The target is a TIGR03619 family F420-dependent LLM class oxidoreductase from Actinomycetota.

Target sequence: MRIGALIFPTDLSIGVGRLAREMEDRGYESLWVTEHTHIPTSRRSPWPGGAPLPDEYLRTLDPYIALATAAAVTTRLKVGTGVSLIAQHHPITLAKTVASLDLVSNGRLLFGIGVGWNEEEMEHHGVNPRTRRSAARETMLAMKELWTKDEAAYSGTFVNFSESWSWPKPVQKPHPPVLMGGAGGPITFRHLAEYCDGWMPIHGRRDIGAKLPQLRQALVDAGRDPDDFELGVFGCPADLPTIDAYAEMGFTRCVLGLPPTSESAALQALDTYAAVIDHYHS

Starting minibinder: LKPFLDFFGLGDQYDPEYEQKFLRFAQRVLEEDEDATEAEREAARNATEEEKEERLDDTVDDLLLNML

This is the structural model for those sequences.
Amino acid sequence: MRIGALIFPTDLSIGVGRLAREMEDRGYESLWVTEHTHIPTSRRSPWPGGAPLPDEYLRTLDPYIALATAAAVTTRLKVGTGVSLIAQHHPITLAKTVASLDLVSNGRLLFGIGVGWNEEEMEHHGVNPRTRRSAARETMLAMKELWTKDEAAYSGTFVNFSESWSWPKPVQKPHPPVLMGGAGGPITFRHLAEYCDGWMPIHGRRDIGAKLPQLRQALVDAGRDPDDFELGVFGCPADLPTIDAYAEMGFTRCVLGLPPTSESAALQALDTYAAVIDHYHS
Amino acid sequence: LKPFLDFFGLGDQYDPEYEQKFLRFAQRVLEEDEDATEAEREAARNATEEEKEERLDDTVDDLLLNML
Repeated sequence: MRIGALIFPTDLSIGVGRLAREMEDRGYESLWVTEHTHIPTSRRSPWPGGAPLPDEYLRTLDPYIALATAAAVTTRLKVGTGVSLIAQHHPITLAKTVASLDLVSNGRLLFGIGVGWNEEEMEHHGVNPRTRRSAARETMLAMKELWTKDEAAYSGTFVNFSESWSWPKPVQKPHPPVLMGGAGGPITFRHLAEYCDGWMPIHGRRDIGAKLPQLRQALVDAGRDPDDFELGVFGCPADLPTIDAYAEMGFTRCVLGLPPTSESAALQALDTYAAVIDHYHS
Repeated sequence: LKPFLDFFGLGDQYDPEYEQKFLRFAQRVLEEDEDATEAEREAARNATEEEKEERLDDTVDDLLLNML
């Protein structure tokens, strides 16, 4: 089991460079960061805890700037988006950003993707919430063309561009792992099987292991080997029985939570998790 | 929803009225979704009440993950 940690990096949290060095020195496998470009003041997309929305949603840094900072001060630590809201990015720009970060990190990028929950945020980017998954799909397919083809073009409902050159290509071949977050369901599993390299659900309300037969069937139906597909979990508790249960299901990565409140709070959490790191990474 | 709030250290802020508001939002997201194939739409139209509840729960968990 590979053990990473996730933070909302902010102007009030531990600095990302300090965090990355401390995590690598302690033997963590990966650092994961969140994405929000902004938070509209509308609550048409409600927060499940009511008001107020936690401050870290307003303050989280650009994930690619944060991950580049982390990669620049480390040599082994993997860096990942948990998750990037790809439907609201321009695919040409994001393909260059991701390939460049993969280069700067010497192939340590893990590309976690999602479609977003905040409809008002994505609407400000011109994304129709009703078709957010189809827009995300075309974004990923277009980015894969830009990463793998000398002359890349795309023609779809949401993404259109003529034959173009884009370099560097990713260091990881054919590209960084694409790890989709989401709950199990027919639409999610169809998308996972079509264009993803792994599934990263959140620990919590329901037994995510109960969805694995449906995911395996979707992969087989798409002509894919289910044993080559990565399983990870976000928000995993630092509890050996729980982590061992995920390992028995075929999960290979667990991502723990770090507080965004202060440097001392994040360092204390890293120390609290030391027994988990020692158990799996020794 | 309480396990999700616990992840943020906010489990004490659990309120059944906010949970119901969030569940109504999740139901609207599910109903307004235009990304389903025709086969998936037909399966949804023929779903049992148990299957409909599972689809809502899947939508809730998708939204919760996308809050990371």

No experiment stands behind the structures or binding outcomes here; all are predictions.

## Candidate 1: positions 35, 40 and 68

The binder receives p.Asp35Asn, p.Glu40Asp and p.Leu68Phe. Its loop residue Asp35 hydrogen-bonds to the target's Arg133, Ser134 and Arg190. Glu40, in helix 3, forms a salt bridge with target Arg190, and the terminal Leu68 rests on target Ile202 and Phe234.

Introduced together, these mutations are a predicted setback for binding. Asp40 keeps the bridge and Phe68 reaches additional hydrophobic residues, but Asn35 loses the hydrogen bonds to the target's backbone. That loss could be responsible, though no mutation is isolated.

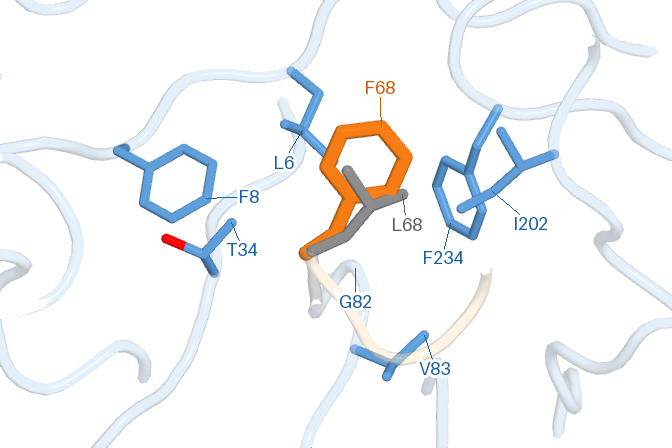
Position 68 with p.Leu68Phe near target Leu6, Phe8, Ile202 and Phe234, with the old side chain gray, the new one orange and the target blue. Throughout, dashed lines are the polar contacts of just the one model drawn; the text follows the consensus of the predictions, so the two can differ.

## Candidate 2: positions 35, 58 and 68

Here p.Asp35Val and p.Leu68Tyr revisit two of those sites, while p.Asp58Glu lengthens a helix 4 residue paired with target Arg206 and Lys211.

Versus the working design, this candidate is predicted to bind far worse. No reliable pose emerges. Valine cannot make aspartate's side-chain hydrogen bonds, but any of the three changes could be at fault.

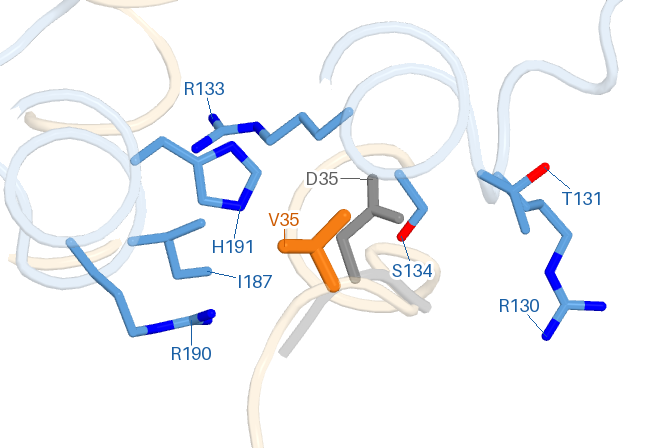
The site of p.Asp35Val, with target Thr131, Arg133, Ser134 and Arg190.

## Candidate 3: position 21

In the binder's helix 2, p.Lys21Met replaces a lysine lying against target Pro46.

The mutation leaves predicted binding about unchanged and is not kept. Methionine touches the same proline, suggesting that this contact needs no positive charge.

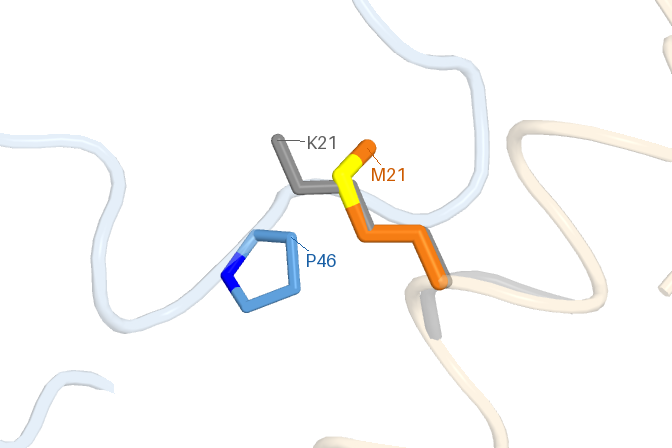
A close-up of p.Lys21Met and target Pro46.

## Candidate 4: position 28

Further along helix 2 comes p.Arg28Leu. The arginine forms a salt bridge with target Glu119 but also sits near the like-charged target Arg44.

Per the model, the mutation probably lowers affinity. Leucine finds no steady partner, so the lost bridge seems to outweigh any relief from repulsion.

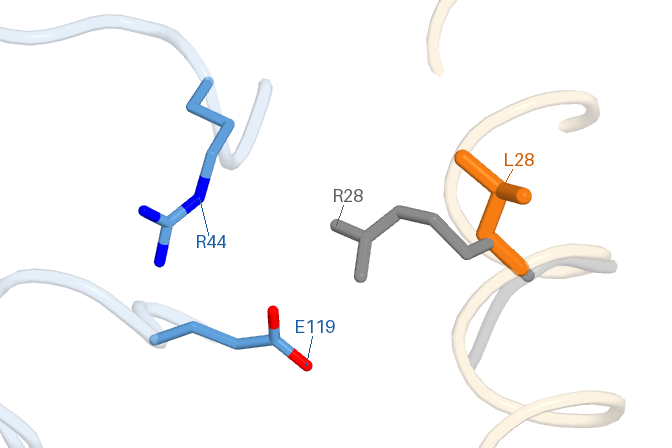
The site of p.Arg28Leu, with target Arg44 and Glu119.

## Candidate 5: positions 28, 35 and 40

The mutations p.Arg28Ala, p.Asp35Ser and p.Glu40Asp shorten the binder's links to target Glu119, the Arg133–Ser134 backbone and Arg190, respectively.

Honestly, this mutant looks like a large step backward in the prediction. It cannot be placed on the target with confidence. Disturbing several polar anchors at once may be too much, although their individual shares are unknown.

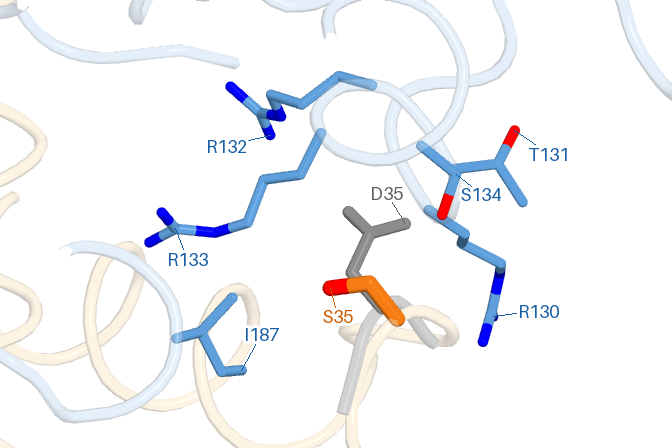
A view of p.Asp35Ser beside target Arg130, Thr131, Arg133 and Ser134.

## Candidate 6: positions 21, 65 and 66

This candidate combines p.Lys21Arg, beside target Pro46, with p.Leu65Arg and p.Asn66Ser in helix 4. Leu65 nestles against target Gly181, Gly182, Pro201 and Ile202, while Asn66 hydrogen-bonds to the backbone of target Val115 and Gly116.

In this binder, the trio is a computed setback for binding. Both arginines gain hydrogen bonds to the target's backbone, but Ser66 loses the asparagine's and only grazes target Trp117. That loss, or a charge in Leu65's largely nonpolar niche, could explain the result.

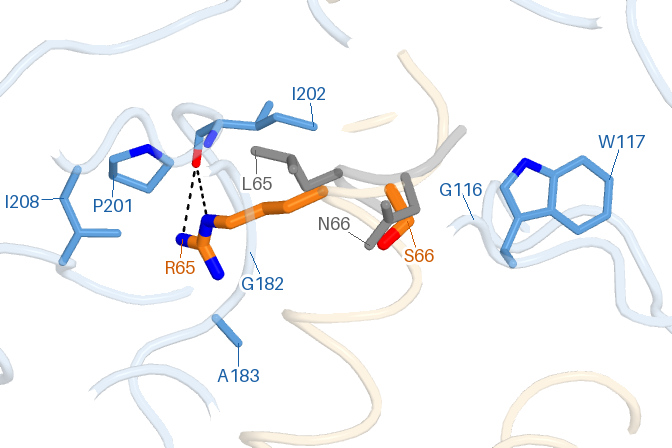
The mutations p.Leu65Arg and p.Asn66Ser, with target Gly116, Trp117, Gly182, Pro201 and Ile202.

## Candidate 7: position 22

With p.Phe22Ala, helix 2 gives up a ring that lies against target Pro46 and Pro48.

Compared with the working design, the mutant is expected to bind worse. Alanine reaches only Pro48. Aromatic rings stack well on proline, and a methyl group likely covers too little of this loop.

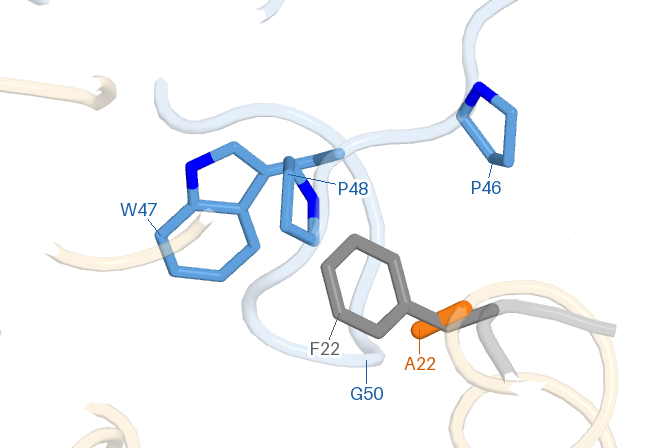
A close-up of p.Phe22Ala against the target loop at Pro46, Trp47 and Pro48.

## Candidate 8: position 33

The mutation p.Asp33Tyr puts a large ring in the binder loop after helix 2, where aspartate just brushes target Arg130 and Ile187.

It sharply weakens predicted binding, leaving no trustworthy pose. The bulk may crowd the site or distort the loop, which also carries the binder's Glu34 and Asp35.

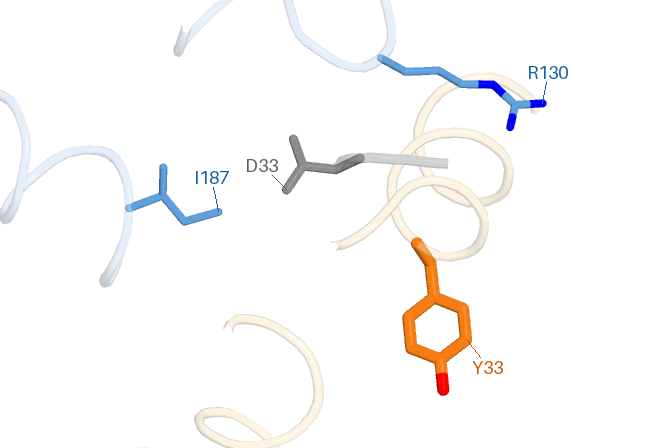
The p.Asp33Tyr variant laid onto the working design's pose, with target Arg130 and Ile187.

## Candidate 9: position 33

The same lightly touching aspartate now gets a smaller, uncharged replacement, p.Asp33Ser.

According to the model, this probably boosts affinity, and the candidate becomes the working design. Serine only skims target Arg130, so the contacts do not explain the gain. Taken with the tyrosine result, it suggests that the loop prefers a small residue here.

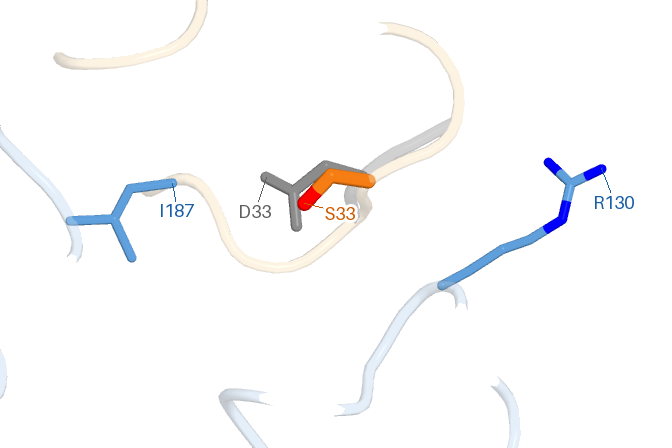
The site of p.Asp33Ser, with target Arg130 and Ile187.

## Candidate 10: position 18

In helix 2, p.Tyr18Asn replaces a ring resting on target Gly50.

Frankly, the mutant looks like an improvement in the prediction, and it is carried forward. Asparagine contacts target Gly49 and Gly50 and hydrogen-bonds to Gly49's backbone. Glycines leave the backbone exposed, which may suit a slimmer polar side chain better than a ring.

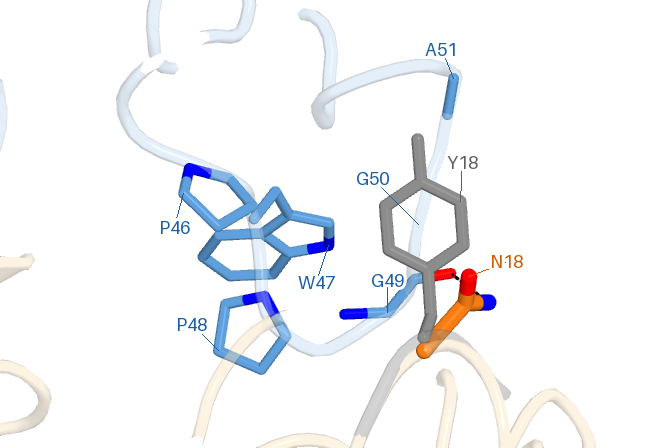
A view of p.Tyr18Asn beside target Pro48, Gly49, Gly50 and Ala51.

## Candidate 11: positions 18, 57 and 65

Next, p.Asn18Glu changes that new asparagine, joined by p.Asp57Gln and p.Leu65Val in helix 4. Asp57 forms a salt bridge with target Arg205, and Leu65 occupies the niche by target Gly181, Pro201 and Ile202.

Introduced into the working design, the set is a predicted improvement for binding, and all three mutations stay. Glu18 still touches both glycines without the hydrogen bond, so that bond appears dispensable. Gln57 trades its salt bridge for a hydrogen bond to Arg205, and Val65 lets go of Pro201.

The binder's Leu68 also gains a backbone hydrogen bond with target Val83. A smaller residue at 65 may let the tail settle in, but no single mutation can claim the credit.

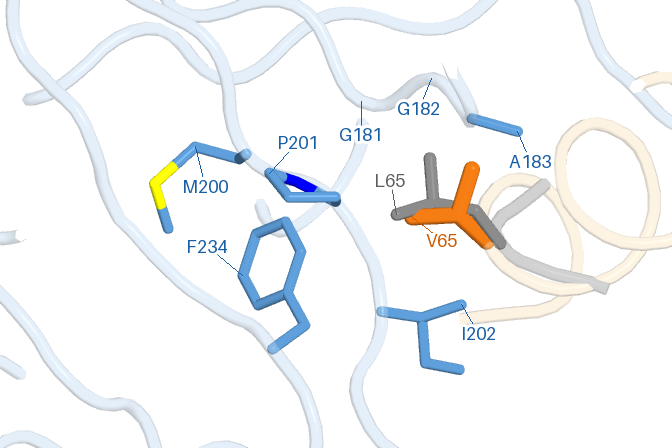
The site of p.Leu65Val, with target Gly181, Gly182, Pro201 and Ile202.

## Candidate 12: positions 1, 35 and 60

The mutations p.Leu1Phe, p.Asp35Glu and p.Val60Leu each enlarge a binder side chain. The terminal Leu1 touches target Pro48, Asp35 grips the stretch around target Ser134, and Val60 in helix 4 leans on target Arg205.

Against the working design, this candidate is modelled to bind far worse. Most contacts survive, and both Phe1 and Leu60 touch Arg205, but Glu35 loses the hydrogen bond to Ser134's side chain. These changes do not readily explain so large a drop.

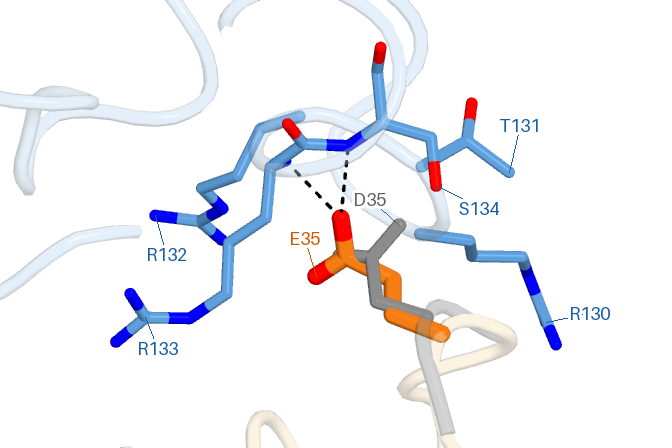
A close-up of p.Asp35Glu with target Arg130, Thr131, Arg133 and Ser134.

## Candidate 13: position 60

Now p.Val60Pro alone replaces the valine lying against target Arg205.

It greatly weakens computed binding. The pose shifts, Pro60 only grazes target Arg206, and the binder's Leu1 and Phe4 leave target Pro48. Proline lacks the backbone NH that a helix relies on, so it likely distorts helix 4.

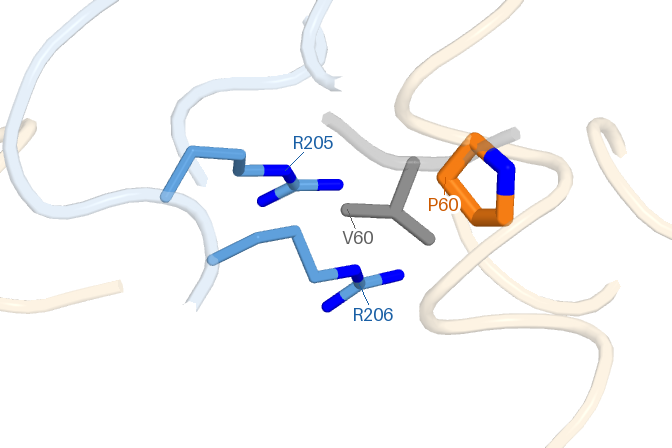
The site of p.Val60Pro, with target Arg205 and Arg206.

## Candidate 14: position 68

At the binder's tail, p.Leu68Met replaces a leucine that now touches target Leu6, Ile202 and Phe234 and bonds through its backbone to target Val83.

Per the model, this probably does little to affinity, and leucine stays. Methionine keeps Leu6 and Ile202 but loses the other contacts, suggesting some tolerance for a similarly sized hydrophobic residue.

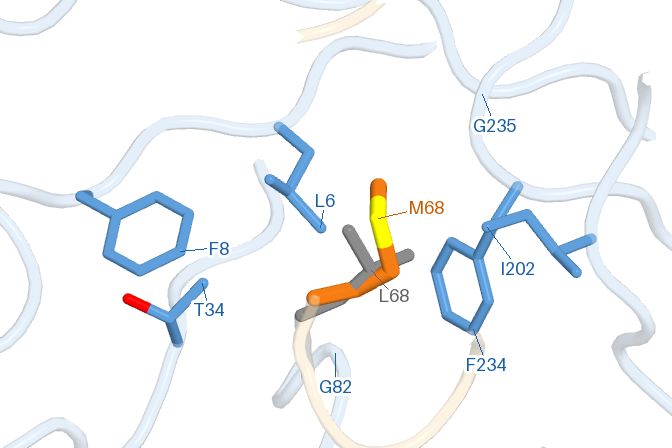
A view of p.Leu68Met among target Leu6, Phe8, Ile202 and Phe234.

## What the predictions favor

The best design is candidate 11, predicted to bind far better than the start, with a confidently modelled interface. Relative to the start, it carries p.Tyr18Glu, p.Asp33Ser, p.Asp57Gln and p.Leu65Val.

Final sequence: LKPFLDFFGLGDQYDPEEEQKFLRFAQRVLEESEDATEAEREAARNATEEEKEERLQDTVDDLLVNML

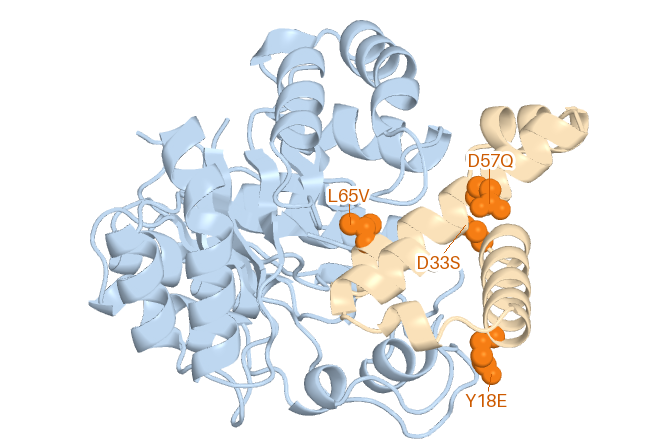
The whole final complex, with the target pale blue, the binder pale orange and the side chains that differ from the start as orange spheres.

The predictions favor hydrophobic cover for the target's Pro46–Trp47–Pro48 loop. Binder Phe22 matters when tested alone, while Phe4, Phe8, Phe25 and Met67 contribute contacts but were never varied. The tail appears to suit a compact nonpolar residue at 65, asparagine at 66 and leucine or methionine at 68.

Among polar contacts, the models favor binder Arg28 opposite target Glu119, and they retain the acidic Glu34, Glu40, Glu54, Asp58, Asp61 and Asp62 facing the target's arginines and lysine. Binder Asp35 looks worth keeping, since every candidate that changes it fares worse, though always alongside other mutations.

Position 18 appears to prefer a slim polar side chain and position 33 a small one, while position 21 tolerates losing its charge. The clearest things to avoid, by these predictions, are a bulky ring at 33, proline within helix 4, and stripping the ring from 22 or the charge from 28.